Design review of an antibody Fv against a bacterial DUF488 family protein

The binder covered a largely basic surface of a bacterial DUF488 family protein. At its center lay a loop in which aromatic residues ran into a stretch rich in arginine, with a lysine-bearing helix and a separate loop tyrosine also taking part. Every structure here was computed, and each verdict reflects a prediction about the interface, not a measurement of affinity.

Target sequence: MSVKTKCVYDEAEPDDGFRLLVMRFWPRGVRKDRVDGWEKELGAPKDLIKDWKSGAITWAEFSKRYRTAMREQQGKIAELAERANKETITLLCSCREGNRCHRFLLKKLIAKSG

Starting Fv: VH: QVQLVQSGAEVKKPGSSVKVSCKASGGTFSDTPLSWVRQAPGQGLEWMGWIFPGIGDTNYAQKFQGRVIITADESSNTAYMELNSLKSEDTAVYYCAKDELYDSDVSSGYYYGVITIWGQGTMVTVSS VL: DIVLTQTPLSLPVSLGDQASISCRSSQSLLDSYGDNTLHWYLQKPGQSPKLLIYKASNRASGVPDRFSGSGSGTDFTLKISRVEAEDLGVYFCSQGYNNLPDTFGAGTKLELK

Backbone model:
């Protein structure tokens, strides 16, 4: 199973495999031909993003709410887990630094489903 | 096509605050950034900051950090710029401006990431 | 913040002249997709700015072909092949590199001699 995470503004590399954007909104300045797919529902829910950006919740609270929201996406997550056994999937979002991004939580969810 | 309509001109005293509104119609509000840009009389354009209305994410120019607050209300498709501790140097026309989402253009396949739509401007005069 | 430096700040011309305006960036504006994220606006007297050129060289809709943009990385040029009266005003370069704060050049006033 091969699942990578990358900032969408970083250079695409040949070993990225299937480049999947996992954001609720299209990131500024990114061309559509730079990603292979767009799964809006695998992005953090809109209200969760607002609560996190405002400082109203901790990362632990964000993580719990994200995982809860992804329970409704278990079918898609299982499909990605099967695909990740056959080819690399790179999860893309616009966060540039740190490990406090939903793409890392989603990577773990895909790994558990496989 | 998105249209941006701003609130009317204001006259303020030094030390006070101003809050300018910008209402979007005829297109998307939440899905692309909305910027505030000002222009002092006879001067150039100064980008102040932007908000991504759908998530509330903001970026501010370093010059305005701590004095400007940009907010958005998705229910009314309206953005706001509040500038605090006004000085005579803050006398300017204040523009809201928006990136346009190019969601129907399958052949180009992208969103430009550039300000394309401008409001009419709001004159704010700060004088004693 | 990315600093944009325009030259000249004032450009007196006669109608029919060629005009050339330079914009230099404090860092490369070439993104990881190979796009130069430098844009040009014209502001006519009493009006809001209007987009002329996006991504260094692409004319916005309705912009005459006498306008052309060129350059890459840090050095960019806007050219007008034959200046017309409707072209007078202030030209600004602007950058939209990734999700960083936007910035504008100081402007170049294109005016009659």
């Amino acid at each position: 199973m091969s699942v990578k995470t990358k900032c969408v503004y970083d250079e695409a590399e040949p070993d990225d495999g299937f480049r999947l954007l996992v954001m609720r909104f299209w990131p500024r300045g990114v061309r559509k031909d730079r990603v292979d797919g767009w799964e809006k529902e695998l992005g953090a829910p809109k209200d969760l993003i607002k609560d996190w950006k405002s400082g109203a919740i901790t990362w632990a609270e964000f993580s719990k709410r994200y995982r809860t929201a992804m329970r409704e996406q278990q079918g898609k997550i299982a499909e990605l887990a099967e695909r990740a056994n056959k080819e690399t999937i790179t999860l893309l979002c616009s966060c540039r630094e740190g490990n406090r991004c939903h793409r890392f939580l989603l990577k773990k969810l895909i790994a558990k489903s496989g | 096509q998105v249209q941006l309509v701003q609130s009317g001109a204001e006259v303020k005293k030094p030390g006070s605050s101003v809050k300018v509104s910008c209402k979007a119609s005829g297109g998307t509000f939440s899905d692309t950034p909305l910027s505030w840009v000002r222009q002092a009389p006879g001067q150039g354009l100064e980008w102040m900051g932007w908000i991504f209305p759908g998530i509330g994410d903001t970026n501010y120019a370093q010059k305005f950090q701590g004095r400007v607050i940009i907010t958005a209300d998705e229910s009314s498709n309206t953005a706001y710029m509040e500038l605090n501790s006004l000085k005579s140097e803050d006398t300017a026309v204040y523009y809201c401006a928006k990136d346009e989402l190019y969601d129907s253009d399958v052949s180009s396949g992208y969103y430009y990431g550039v300000i394309t739509i401008w409001g009419q401007g709001t004159m704010v005069t700060v004088s004693s | 913040d990315i600093v944009l430096t325009q030259t000249p700040l004032s450009l007196p011309v006669s109608l029919g002249d060629q005009a050339s305006i330079s914009c230099r960036s404090s860092q490369s504006l070439l993104d990881s997709y190979g796009d130069n994220t430098l844009h040009w606006y014209l502001q006519k007297p009493g009006q809001s700015p209007k987009l002329l050129i996006y991504k260094a060289s692409n004319r916005a809709s309705g912009v005459p072909d006498r306008f052309s943009g060129s350059g890459s990385g840090t050095d960019f040029t806007l050219k007008i092949s034959r200046v017309e009266a409707e072209d007078l005003g202030v030209y600004f370069c602007s950058q939209g590199y990734n999700n960083l704060p936007d910035t504008f050049g100081a402007g170049t006033k294109l005016e009659l001699k």

HC and LC mark the binder's heavy and light chains, each numbered sequentially and not by an antibody scheme. Each candidate was made from, and compared with, the best design up to that point, called the baseline.

In the starting model, HC D31, F52 and I55 gathered around target F25, while LC N98 and N99 rested against target Y9. Salt bridges joined HC D99 and LC D102 to target R28, LC D35 to target R31, HC D57 to target K53, and the framework residue HC E74 to target K46 and K50.

The first candidate, HC D99T in CDR-H3, was computed to be strongly unfavorable. The aspartate had lain against target R28 and formed a salt bridge with it, whereas the threonine variant could not be placed on the target with confidence. Threonine carries no charge, so loss of the ion pair was the likely cause.

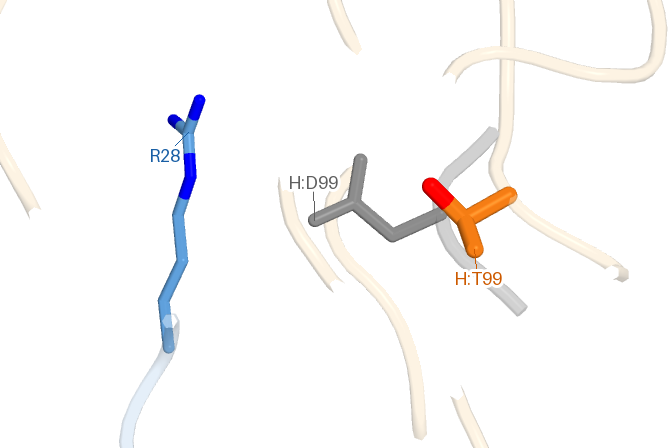
HC D99T beside target R28, with the old side chain in gray, the new one in orange and the target in blue. Throughout, dashed lines are the polar contacts of just the one model drawn; the text counts only contacts that most of the models share.

With LC Y33E in CDR-L1, predicted affinity decreased sharply. The tyrosine had packed against target V30 and R34 and hydrogen-bonded to the backbone of target V8, while its own backbone bonded to R34. Glutamate gave no reliable pose, which suggested that nearby arginines were not enough to make this a good site for an acid.

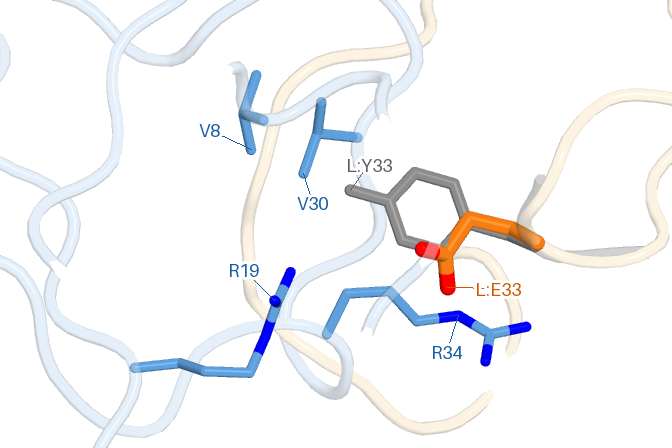
LC Y33E laid onto the earlier pose, with target V8, R19, V30 and R34.

HC D99Q was predicted to be very harmful. Glutamine can still form hydrogen bonds, but it is longer than aspartate and cannot make the salt bridge to target R28, and no dependable complex emerged. Together with the threonine result, this pointed to a need for negative charge at HC position 99.

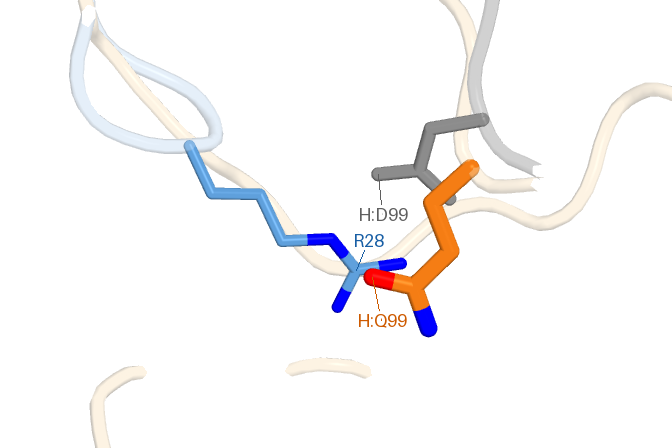
HC D99Q laid onto the earlier pose, next to target R28.

A candidate combining HC G54N, D103I and G113S was computed to be highly unfavorable. HC G54 in CDR-H2 had grazed target F25, K46 and K50. In CDR-H3, HC G113 had grazed target R28 and G29, and HC D103 had made no lasting contact. The variant's placement was uncertain. Crowding at either glycine was plausible, but the three effects could not be separated.

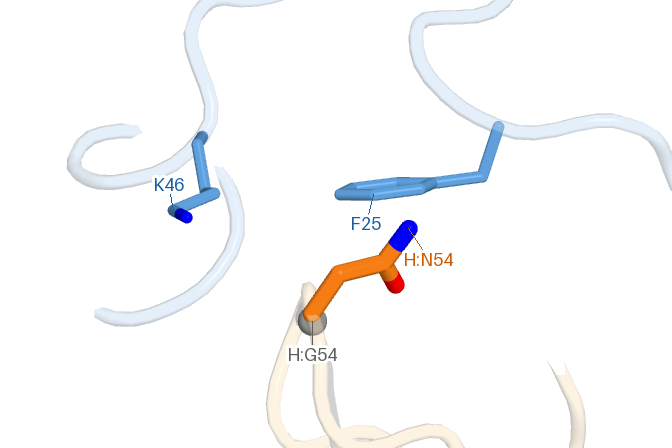
HC G54N laid onto the earlier pose, with target F25 and K46.

HC G113Y on its own caused a large decrease in predicted affinity. The glycine had sat just within reach of target R28 and G29, and with tyrosine there the model found no convincing arrangement. There may have been no room for a ring, or CDR-H3 may have needed the backbone freedom of glycine.

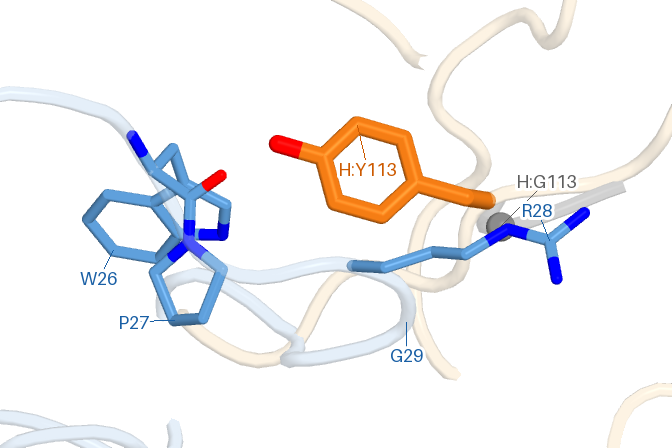
HC G113Y laid onto the earlier pose, with target W26, P27, R28 and G29.

LC S32P in CDR-L1 was predicted to be severely harmful. The serine had hydrogen-bonded to the backbone of target Y9 and touched target E11, while the proline variant had no trustworthy pose. Proline restricts the backbone and removes its amide hydrogen, so distortion of the loop was a possible explanation.

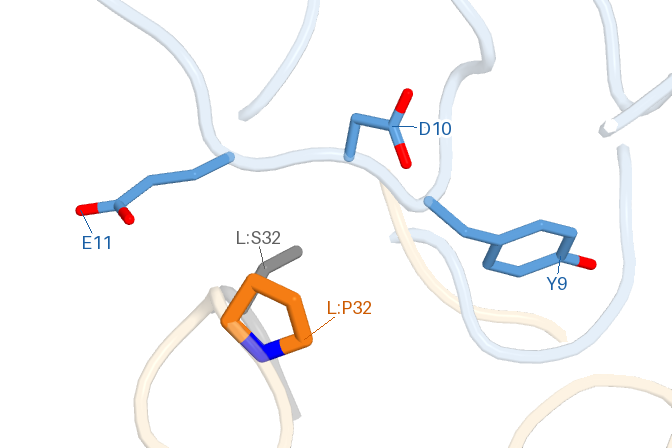
LC S32P laid onto the earlier pose, with target Y9, D10 and E11.

Predicted affinity increased greatly with HC S108D in CDR-H3, and this candidate replaced the starting design as the baseline. The serine had made no steady contact, and the aspartate only brushed target R31. The clearer change was at HC Y112, which now packed against target P27 and hydrogen-bonded to the backbone of target W26 and R28. An added negative charge near this basic patch may have helped CDR-H3 settle against the target loop, making the benefit mostly indirect.

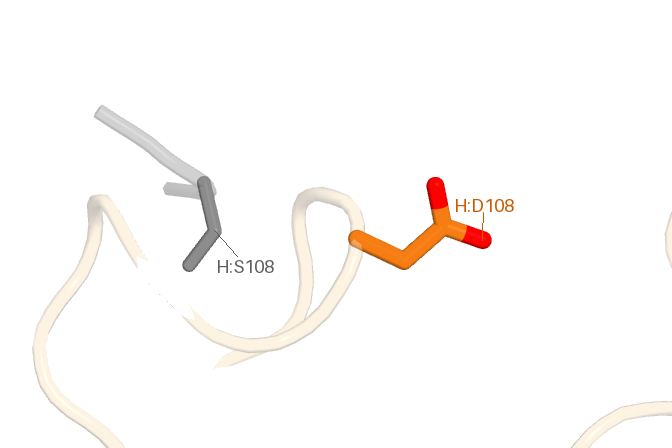
HC S108D, with the old binder laid onto the new pose and no target residue near enough to draw.

HC S30T, HC F52L and LC S32A together were computed to be strongly unfavorable. HC T30 lost the serine's faint touch on target F25, although HC L52 still packed there. LC A32 stayed against target E11 but gave up the hydrogen bond to target Y9. Elsewhere, HC P33 gained contact with target R28, but the HC E74 salt bridge to target K50, the HC G109 backbone bond to target K32 and the HC Y110 contact with target G29 disappeared. These scattered losses could not be assigned to one mutation.

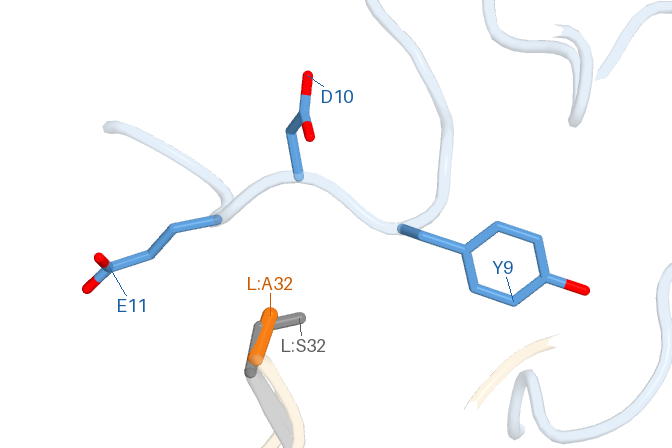
LC S32A with target Y9, D10 and E11.

Pairing HC D31E in CDR-H1 with HC Y111S in CDR-H3 decreased predicted affinity. The glutamate lay against target F25 as the aspartate had. HC Y111 had rested on target W26 and K32, whereas serine only skimmed target R28 and G29. HC Y110 traded target G29 and V30 for W26, HC G109 lost its backbone bond to target K32, and HC P33 picked up target R28. The pattern suggested a rearranged CDR-H3, though neither mutation was tested alone.

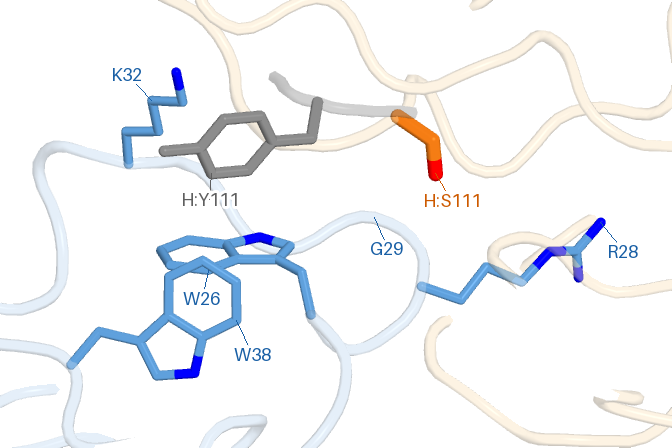
HC Y111S with target W26, R28, G29, K32 and W38.

The combination of HC I55D, LC S32E and LC N99F was predicted to be very harmful. HC I55 had packed against target F25 and I49, LC S32 had engaged target Y9 and E11, and LC N99 in CDR-L3 had leaned on Y9. No credible pose remained to inspect. Placing a charge against hydrophobic side chains could have been costly, as could either larger LC residue.

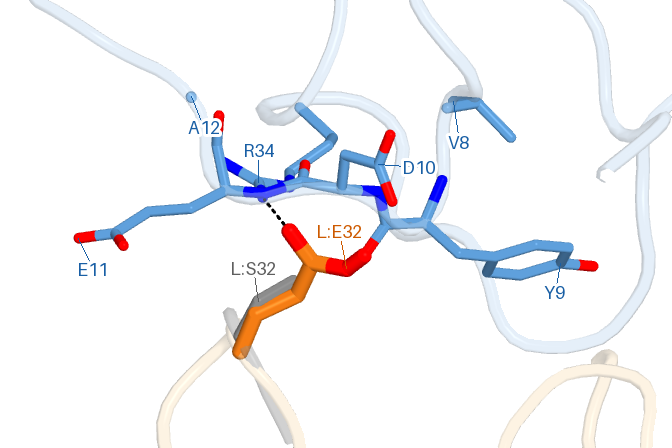
LC S32E with target V8, Y9, D10, E11, A12 and R34.

HC G54A with LC N98P was computed to be favorable, and both mutations entered the baseline. Alanine turned the glycine's glancing contact with target F25 into packing, and proline kept the asparagine's contact with target Y9. The methyl group may have filled a small gap, and proline may have steadied CDR-L3, but their separate contributions were unknown.

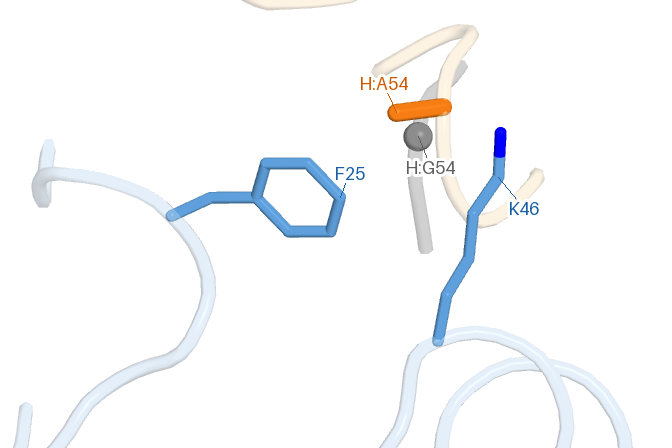
HC G54A with target F25 and K46.

HC D31E, LC S32G and LC Y33N were jointly predicted to be helpful, and all three were carried forward. HC E31 stayed on target F25. LC G32 kept a backbone hydrogen bond to target R34 while shedding the serine's other bonds to target Y9 and R34. In the outgoing baseline, LC Y33 had packed against target V30, R31 and R34 and bonded to the R31 backbone. Asparagine still lay against both arginines, but hydrogen-bonded to R34 and the backbone of target G29. A flexible glycine beside a compact, neutral amide may have fitted this polar surface better, although no single mutation could be credited.

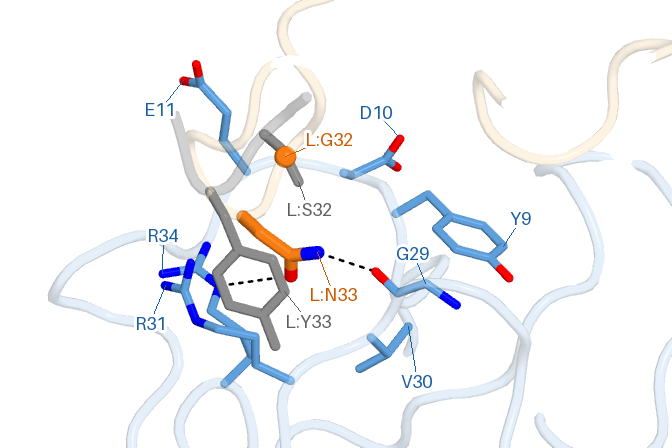
LC Y33N and S32G with target Y9, E11, G29, V30, R31 and R34.

HC Y111L brought a steep decrease in predicted affinity. In this baseline the tyrosine only lightly touched target W26, V30 and K32, and leucine made no persistent contact. HC P33 gained packing against target R28, but HC Y112 lost its backbone-to-backbone hydrogen bond with target G29. The tyrosine at HC position 111 therefore seemed to help position its neighbor, a role its own sparse contacts did not reveal.

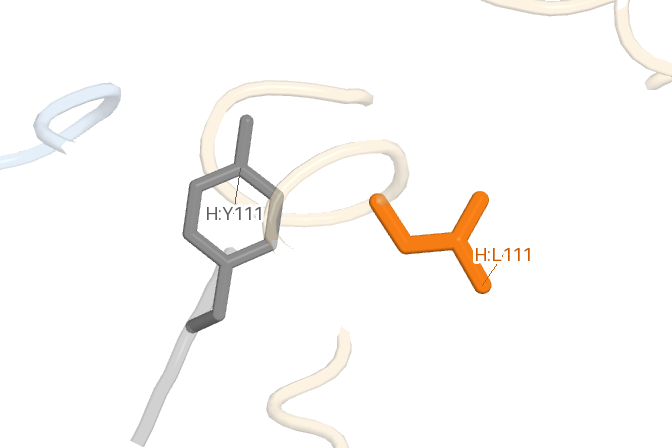
HC Y111L, with the old binder laid onto the new pose and no target residue within drawing range.

HC I55P and D57Y, both in CDR-H2, were computed to be highly unfavorable as a pair. The isoleucine had covered target F25, I49 and K50, and the aspartate had formed a salt bridge with target K53. The variant could not be positioned reliably. Reduced hydrophobic contact, a constrained backbone and the missing charge were all possible causes.

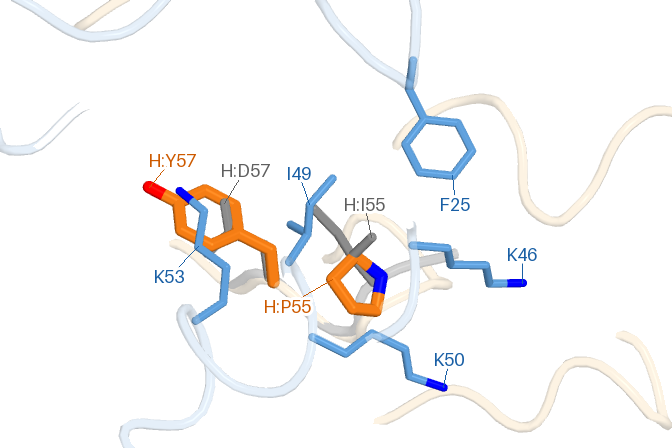
HC I55P and D57Y laid onto the earlier pose, with target F25, K46, I49, K50 and K53.

Predicted affinity decreased greatly when HC Y111F was combined with HC Y112H. HC Y112 had stretched along target W26, P27 and R28, with hydrogen bonds to the backbone of target W26, R28 and G29. Histidine merely grazed G29, as did the new phenylalanine, and added contact between HC P33 and target R28 did not compensate. The shorter histidine probably lacked the tyrosine's reach, though removing the hydroxyl of HC Y111 may also have mattered.

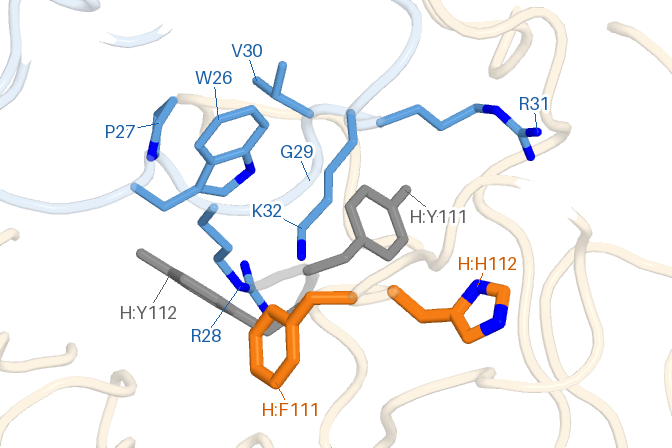
HC Y111F and Y112H with the target loop from W26 to K32.

LC P98F was predicted to be harmful, so the proline stayed. Both residues packed against target Y9, and the contacts did not explain the difference. One possibility was that proline's effect on loop shape was worth more than a larger ring.

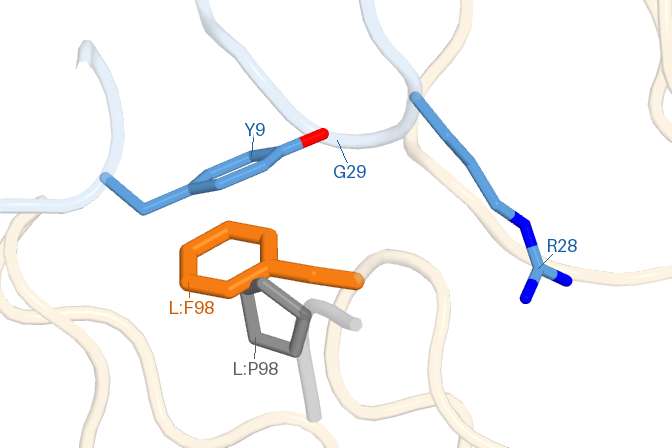
LC P98F with target Y9, R28 and G29.

The best design overall carried HC D31E, G54A and S108D with LC S32G, Y33N and N98P. It was computed to be far more favorable than the start, and its interface was modelled with confidence.

Final Fv: VH: QVQLVQSGAEVKKPGSSVKVSCKASGGTFSETPLSWVRQAPGQGLEWMGWIFPAIGDTNYAQKFQGRVIITADESSNTAYMELNSLKSEDTAVYYCAKDELYDSDVSDGYYYGVITIWGQGTMVTVSS VL: DIVLTQTPLSLPVSLGDQASISCRSSQSLLDGNGDNTLHWYLQKPGQSPKLLIYKASNRASGVPDRFSGSGSGTDFTLKISRVEAEDLGVYFCSQGYPNLPDTFGAGTKLELK

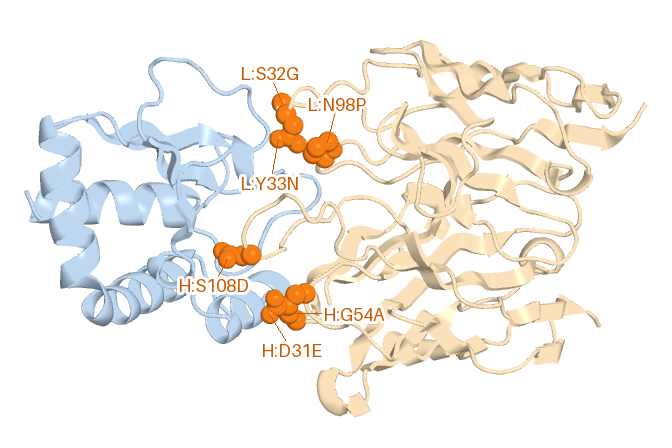
The whole final complex, with the target in pale blue, the binder in pale orange and the side chains that differ from the start as orange spheres.

The predictions favored a binder that held the target's F25 to R31 loop through both charge and shape. Target R28 called for an acid at HC position 99, accompanied by LC D102, while LC D35, HC D57 and HC E74 paired with target R31, K53 and K46, respectively. Aspartate at HC position 108 gave the only gain traced to a single mutation. Tyrosine was preferred at HC position 112, where it bonded to the target backbone, and at HC position 111, apparently as support. Around target F25, the favored arrangement was a hydrophobic group of HC F52, A54 and I55, with HC E31 alongside. On the light chain it was the small LC G32 and neutral, polar N33 near target R34, with LC P98 and N99 against target Y9.

The predictions argued against neutralizing HC D99, putting a large ring at HC position 113 or LC position 98, replacing HC Y111 with leucine, or introducing proline at LC position 32 or glutamate at LC position 33. Candidates that altered HC F52, I55, D57 or Y112 also fared poorly, but always alongside other mutations, so the case for preserving each of these was less direct.